The target is a bacterial plasmid stabilization protein: MEIFQTADFTKQLRKFPKDSLRLYMVQEKRFRENLRDPRLHMKKLQGLDGVYSFRVTRLYRVLFYFQSSDAVVFFAIGHRKDVYR

The starting nanobody, numbered sequentially rather than by an antibody scheme: EVQLVESGGGLVQPGGSLRLSCAASGFTFSIFNMSWVRQAPGKGLEWIGRIQNADIIKYNPSLESLVTISRDNSKNTLYLQMNSLRAEDTATYYCARDVLALILGALYLKMDVWGQGTTVTVSS

In silico complex, binder last:
Amino acid sequence: MEIFQTADFTKQLRKFPKDSLRLYMVQEKRFRENLRDPRLHMKKLQGLDGVYSFRVTRLYRVLFYFQSSDAVVFFAIGHRKDVYR
Amino acid sequence: EVQLVESGGGLVQPGGSLRLSCAASGFTFSIFNMSWVRQAPGKGLEWIGRIQNADIIKYNPSLESLVTISRDNSKNTLYLQMNSLRAEDTATYYCARDVLALILGALYLKMDVWGQGTTVTVSS
Repeated sequence: MEIFQTADFTKQLRKFPKDSLRLYMVQEKRFRENLRDPRLHMKKLQGLDGVYSFRVTRLYRVLFYFQSSDAVVFFAIGHRKDVYR
Repeated sequence: EVQLVESGGGLVQPGGSLRLSCAASGFTFSIFNMSWVRQAPGKGLEWIGRIQNADIIKYNPSLESLVTISRDNSKNTLYLQMNSLRAEDTATYYCARDVLALILGALYLKMDVWGQGTTVTVSS
């Protein structure tokens, strides 16, 4: 699974504290190895066709979509309150 | 470093045709959707169209009869073919990379990387 990041996503990552960034790195590795890993807590977002999330911290999620069967685009890190509305 | 560079602009007579190019570097071009946008002097941005692949292209309905968007992934290049040009088509033409963005809890289609633009002047 190939992972691509938008410019906005990269800027959001750089604003994260080191502890949160460390947790992101763990979850990115799990995603790359097996996107069905239950520790990702992956969800399909309701009302948003083709958009998915996985957990980074208790409060923060990565939003992504499949560009192809072998490629995903990470486009946002959002607080779970903002992601689920 | 992600870059988009437009070329092919210039002076063209009314009724003429022109093909613009957009050279992409610093990212995997083939996996991203791409847009063309223009800005006439003193006016706002006008979206021309977006291409995913050769079979999935969406145009601004007001421009659909005048333009054709294509891409060559082996050359990392996006194209805009324009035909039957008129004085009102005088503008700076930009290419841009399309992504999704989350802003204040809402999803938007966003052009996250832009070229510097190439100027087309339609005049006698």

All structures and all effects on binding described here are computed predictions, not measurements.

I103G/A106G, applied to the starting nanobody, yields a binder predicted to be tighter. In CDR3, Ile103 has no consistent target contact and Ala106 only grazes the target's Arg85. The glycines touch little themselves, but the pose shifts, and the binder's Leu102 now also packs against the target's Gly78, Asp82 and Val83. Smaller, more flexible residues may let the loop settle closer, though neither substitution can be credited alone. This design becomes the template, the best so far and the basis for further substitutions.

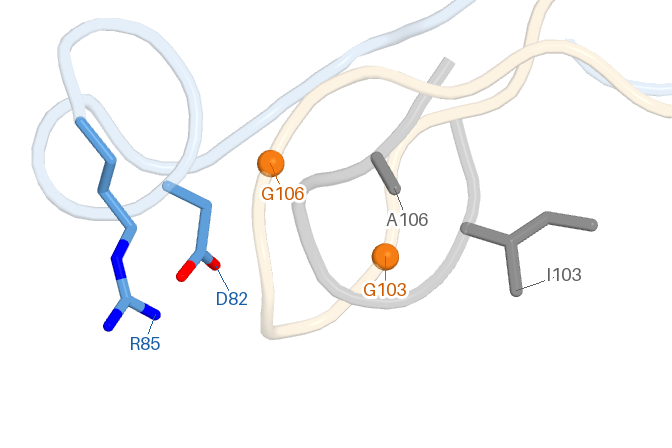
I103G/A106G is shown near the target's Asp82 and Arg85, with old side chains in gray, new ones in orange and target residues in blue. Each close-up shows one of several predicted models, with close polar atoms joined by dashes; the text follows the consensus of the predictions, so the two can differ.

Checked in silico, I31L looks like a wash. In CDR1, Ile31 rests against the target's Phe4 and Val73 and makes a backbone hydrogen bond to its Tyr65. Leucine loses Val73 but keeps the rest, which apparently suffices. The template keeps Ile31.

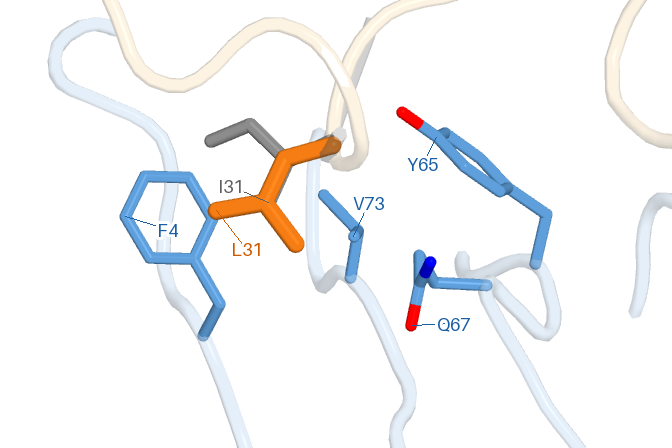
I31L is shown with the target's Phe4, Tyr65, Gln67 and Val73.

When F32S/L100D is introduced into the template, predicted binding declines sharply. Phe32 in CDR1 only brushes the target's Tyr65, whereas Leu100 in CDR3 packs against the target's Tyr65 and Phe75. The variant cannot be placed reliably, so its contacts are unknown. Burying a charge against aromatic rings is a likely cost, although losing Phe32 could also unsettle CDR1. Neither substitution is kept.

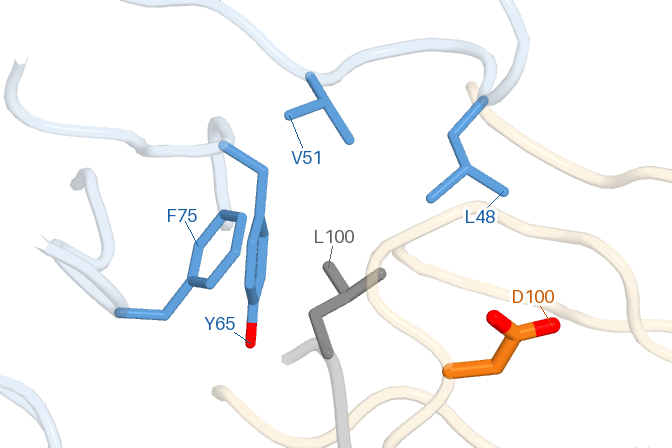
L100D is laid onto the template's pose, beside the target's Leu48, Val51, Tyr65 and Phe75.

Modelled binding after L100V/L102N is greatly reduced. These CDR3 leucines cover much of the site: Leu100 meets the target's Tyr65 and Phe75, and Leu102 its Leu63, Gly78, Asp82 and Val83. No dependable pose emerges without them. Valine has a shorter reach and asparagine is polar, so either or both could spoil the packing. The template is unchanged.

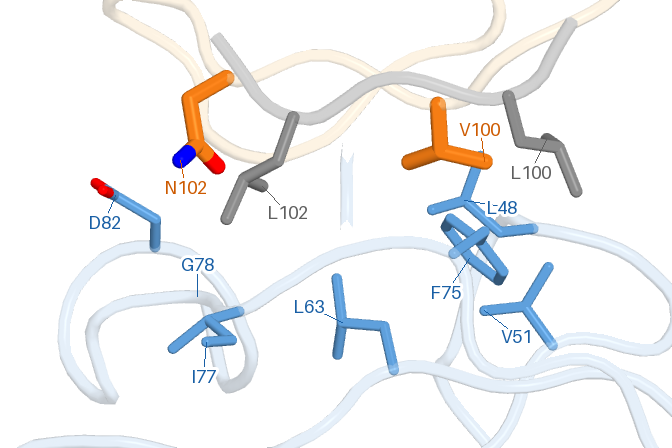
L100V/L102N is shown with the target's Leu48, Val51, Leu63, Phe75, Ile77, Gly78 and Asp82.

S30T yields a binder predicted to match the template. Ser30 in CDR1 lightly touches the target's Gln67, and threonine makes a backbone hydrogen bond to it. The bond brings no evident advantage, and Ser30 stays.

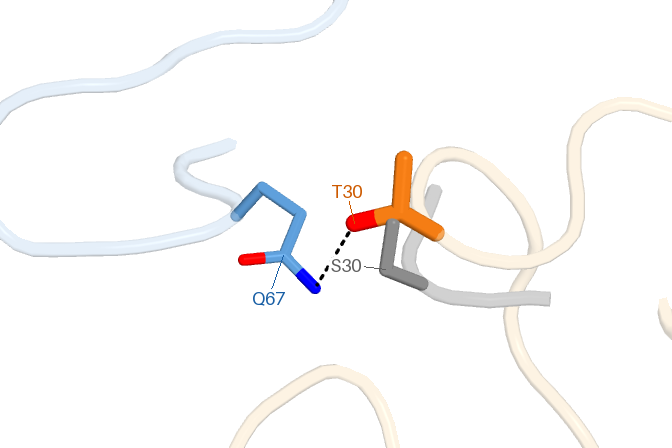
S30T is shown beside the target's Gln67.

In silico, N33L looks like an upgrade. Asn33 in CDR1 scarcely reaches the target's Tyr65, while leucine packs against it. The side chains are similar in size, so the gain probably comes from offering the aromatic ring a nonpolar surface in place of an amide that prefers water. Leu33 joins the template.

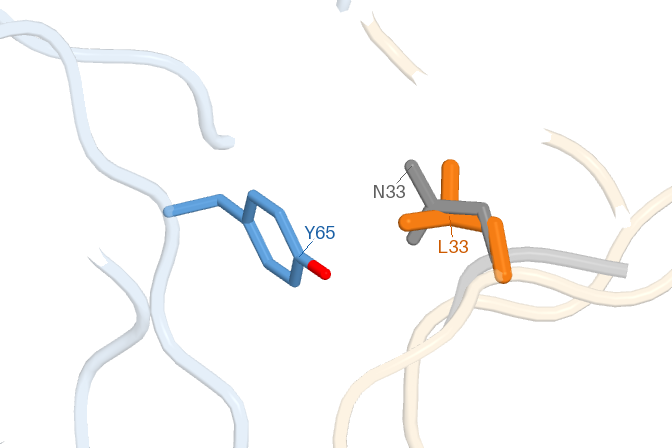
N33L is shown beside the target's Tyr65.

With Q52I/L104S in the template, computed binding improves. In CDR2, Gln52 lies against the target's Tyr65 and hydrogen-bonds to the backbone of its Phe66; isoleucine keeps only the packing. In CDR3, position 104 makes a backbone hydrogen bond to the target's Arg85 as either leucine or serine. Elsewhere, the binder's Ile56 gains contact with the target's Asp49, and the binder's Ser30 loses a backbone hydrogen bond to the target's Gln67. More nonpolar surroundings for Tyr65 may outweigh the lost bonds, but the substitutions are not tested separately. Both are carried forward.

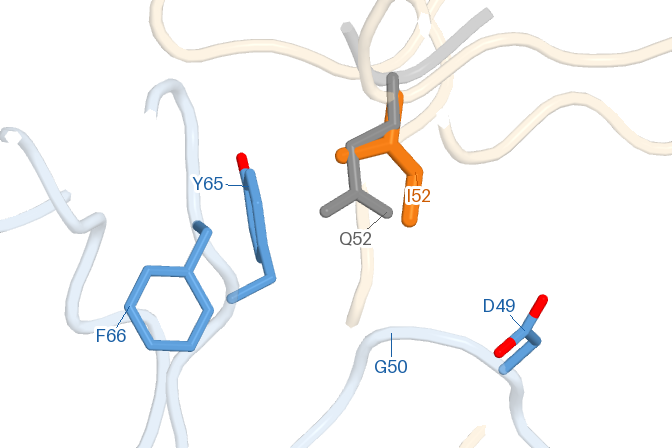
Q52I is shown with the target's Asp49, Gly50, Tyr65 and Phe66.

Predicted binding after A101K is improved. Ala101 in CDR3 makes only glancing contact with the target's Phe75, whereas lysine forms a salt bridge with Asp8 on a target helix. Its length and positive charge seem to recruit a partner that alanine cannot reach. Lys101 enters the template.

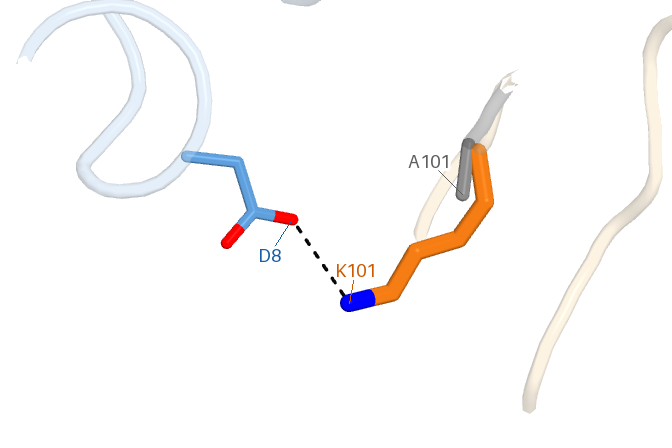
A101K is shown with the target's Asp8.

S30F gives a binder expected to be equivalent to the template. Where the CDR1 serine just touches the target's Gln67, phenylalanine makes a backbone hydrogen bond to it and leans on the target's Phe4. The binder's Ile52 also gains a backbone hydrogen bond to Gln67. The contacts do not explain why these additions bring no benefit. Ser30 is retained.

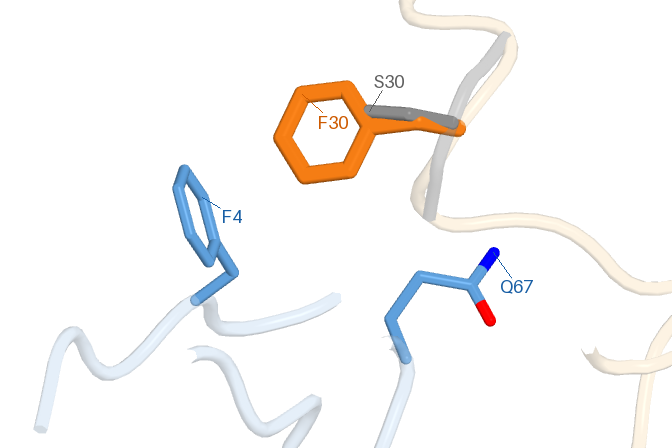
S30F is shown with the target's Phe4 and Gln67.

Evaluated computationally, G105E/G106T looks like a downgrade. Both CDR3 glycines skim the target's Arg85, and Gly106 also its Asp82. Glu105 adds a backbone hydrogen bond to Asp82, which Thr106 still grazes. However, the binder's Leu102 loses its packing with the target's Gly78 and Val83, and the binder's Leu107 trades the target's Leu45 for Leu48. The added side chains may reshape the loop at the expense of its hydrophobic anchors. The template keeps both glycines.

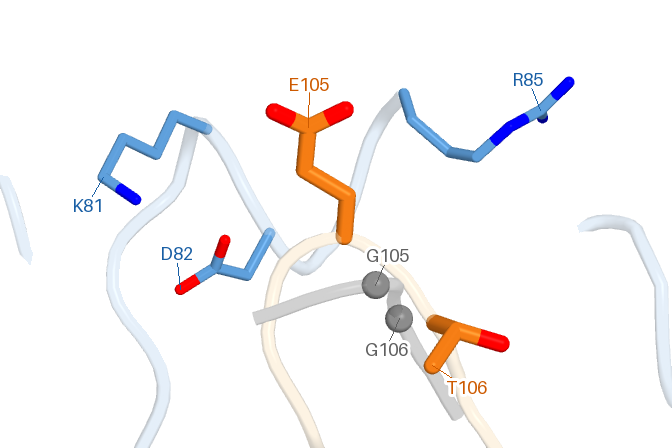
G105E/G106T is shown with the target's Lys81, Asp82 and Arg85.

When G106K is introduced alone, modelled binding declines. Like glycine, lysine only brushes the target's Asp82, forming no salt bridge, and the light touch on the target's Arg85 disappears. The binder's Leu102 loses its hold on the target's Gly78, Asp82 and Val83. Alanine, threonine and lysine at 106 all coincide with less packing by Leu102, suggesting that the loop needs glycine's small size or backbone freedom here. Gly106 stays.

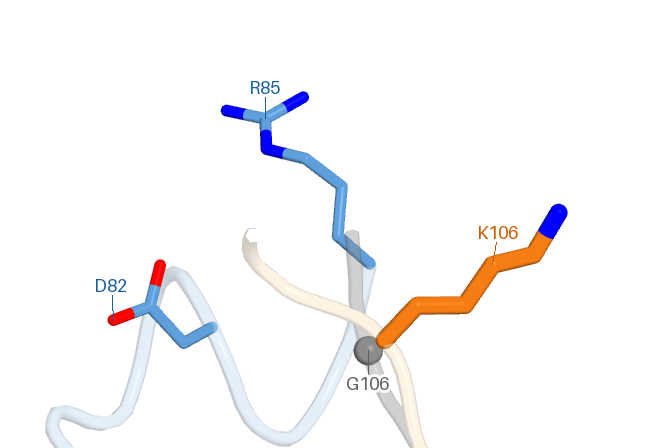
G106K is shown with the target's Asp82 and Arg85.

Computed binding after L33V is essentially unchanged. Valine in CDR1 meets the target's Tyr65 as leucine does, while the binder's Ile56 and Leu109 pick up the target's Gly50 and Leu48, respectively. Nonpolar character seems to matter more here than exact length. The template keeps Leu33.

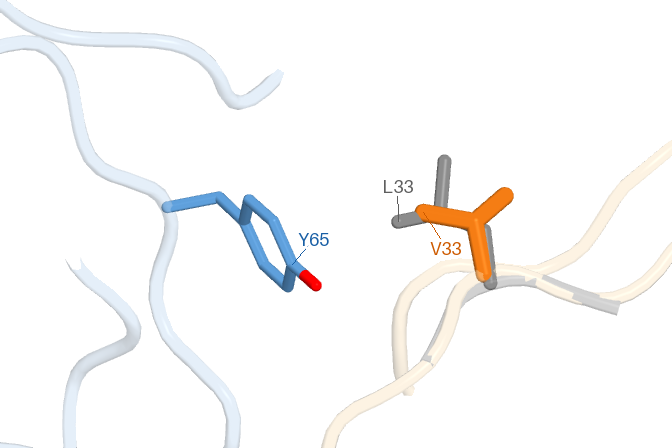
L33V is shown beside the target's Tyr65.

S30R/G105Y yields a binder predicted to be on a par with the template. In CDR1, arginine lies along the target's Phe4 and Gln67, where serine only grazes the latter. In CDR3, Tyr105 has as little contact with the target's Arg85 as glycine does. This tolerance of bulk at 105 hints that position 106 is the trouble in G105E/G106T, though glutamate is not tested alone. Neither substitution is adopted.

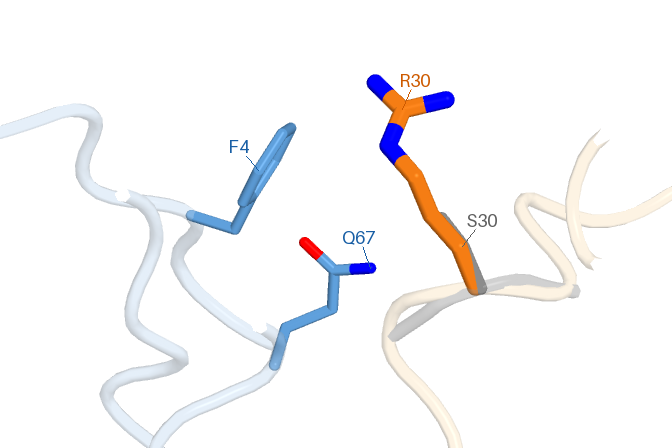
S30R is shown with the target's Phe4 and Gln67.

Checked in silico, L100K/G106N looks like a severe downgrade. In the template's CDR3, Leu100 nestles among the target's Leu48, Tyr65 and Phe75, and Gly106 skims its Asp82 and Arg85. The variant has no trustworthy pose. Designs with either charge at 100 fare badly, as expected for a hydrophobic patch, but each carries another substitution, and losing Gly106 is probably costly in itself. The template stands.

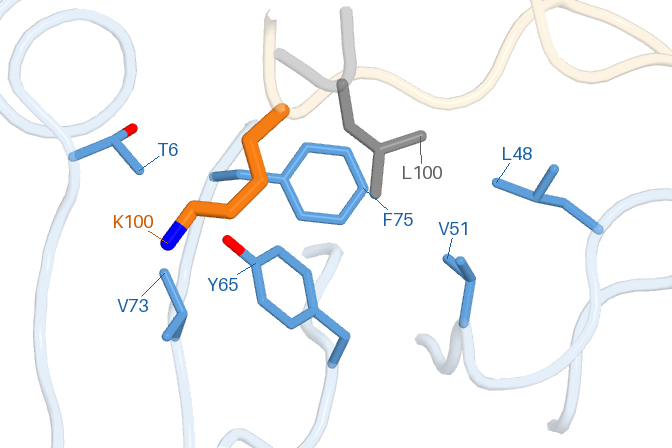
L100K is laid onto the template's pose, with the target's Thr6, Leu48, Val51, Tyr65, Val73 and Phe75.

Once I52L/L107D is introduced, predicted binding falls steeply. Leu107 in CDR3 packs against the target's Leu45, Val51 and Phe75. Aspartate instead forms a salt bridge with the target's Arg61, and the nanobody adopts a different pose. There, Leu52 in CDR2 keeps isoleucine's contact with the target's Tyr65 and adds its Phe75. Losing the hydrophobic anchor at 107 is a likelier cause than the conservative change at 52, and the salt bridge evidently does not compensate. Both substitutions are dropped.

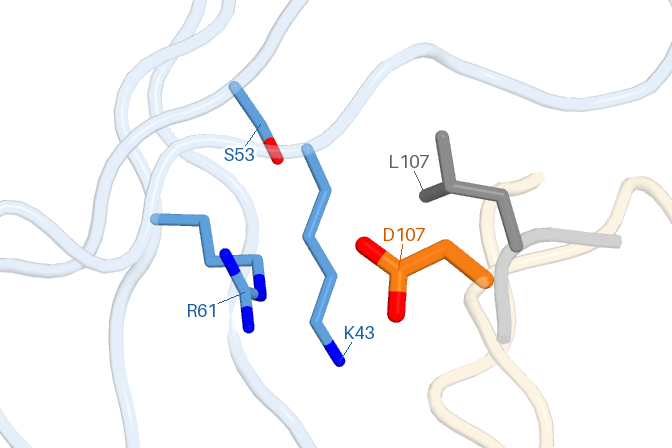
L107D is shown with the target's Lys43, Ser53 and Arg61, with the template laid onto the variant's pose.

Modelled binding after S30D is about the same. Aspartate, like serine, makes only slight contact with the target's Gln67. This CDR1 position probably lies at the rim of the interface, where a charge can stay in water. Ser30 remains.

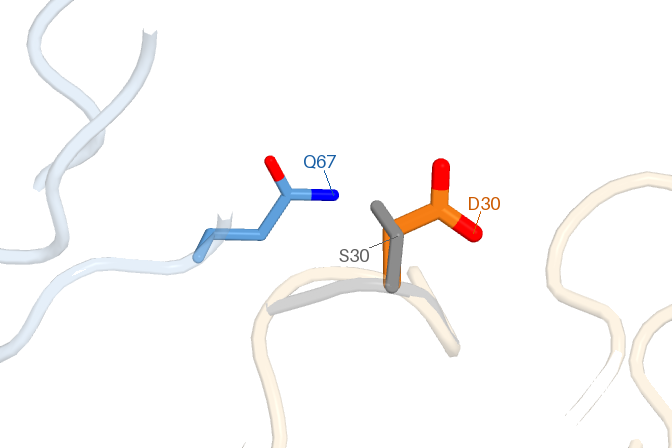
S30D is shown beside the target's Gln67.

L102I, applied to the template, yields a binder of similar predicted strength. Isoleucine in CDR3 preserves leucine's contacts with the target's Leu63, Gly78, Asp82 and Val83 and adds its Ala76. This patch appears to accept either branching pattern, and the template keeps Leu102.

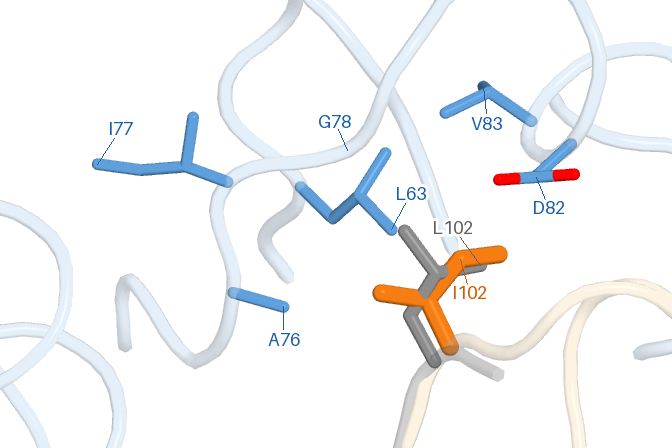
L102I is shown with the target's Leu63, Ala76, Ile77, Gly78, Asp82 and Val83.

The best design overall carries N33L/Q52I/A101K/I103G/L104S/A106G. It is predicted to bind far better than the starting nanobody, with a confidently modelled interface.

Its sequence is: EVQLVESGGGLVQPGGSLRLSCAASGFTFSIFLMSWVRQAPGKGLEWIGRIINADIIKYNPSLESLVTISRDNSKNTLYLQMNSLRAEDTATYYCARDVLKLGSGGLYLKMDVWGQGTTVTVSS

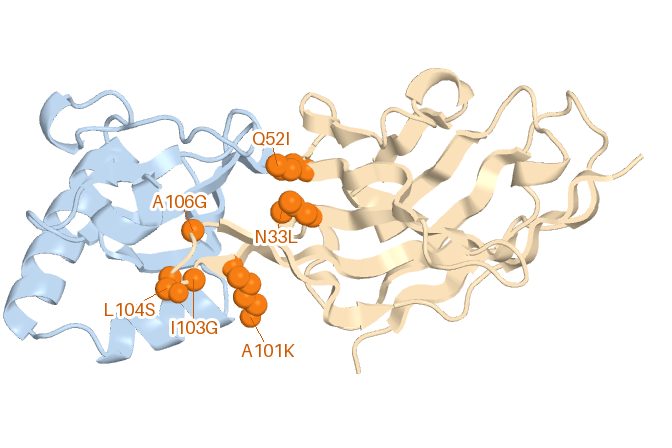
The whole final complex is shown with the target in pale blue, the binder in pale orange and the side chains that differ from the start as orange spheres.

Against this target, the predictions favor aliphatic side chains covering the strands and neighboring loops. In CDR3, Leu100 sits on the target's Leu48, Tyr65 and Phe75, Leu107 on its Leu45, Val51 and Phe75, and leucine or isoleucine at 102 on its Leu63, Gly78, Asp82 and Val83. Around the target's Tyr65, they favor leucine or valine at binder position 33 and isoleucine at 52, the latter introduced together with Ser104. Isoleucine or leucine at binder position 31 covers the target's Phe4, and the binder's Ile56 rests on the target's Asp49. Polar groups suit places with a partner: the binder's Lys101 pairs with the target's Asp8, and the binder's Asn53 hydrogen-bonds to the backbone of the target's Phe66.

The predictions also favor glycine at binder position 106, introduced alongside Gly103, apparently because it lets Leu102 seat fully. Position 30 accepts varied side chains without gain, and 105 appears to have room for tyrosine. What they disfavor is a side chain at 106 and, judging from paired substitutions, a charged or polar residue at 100, 102 or 107.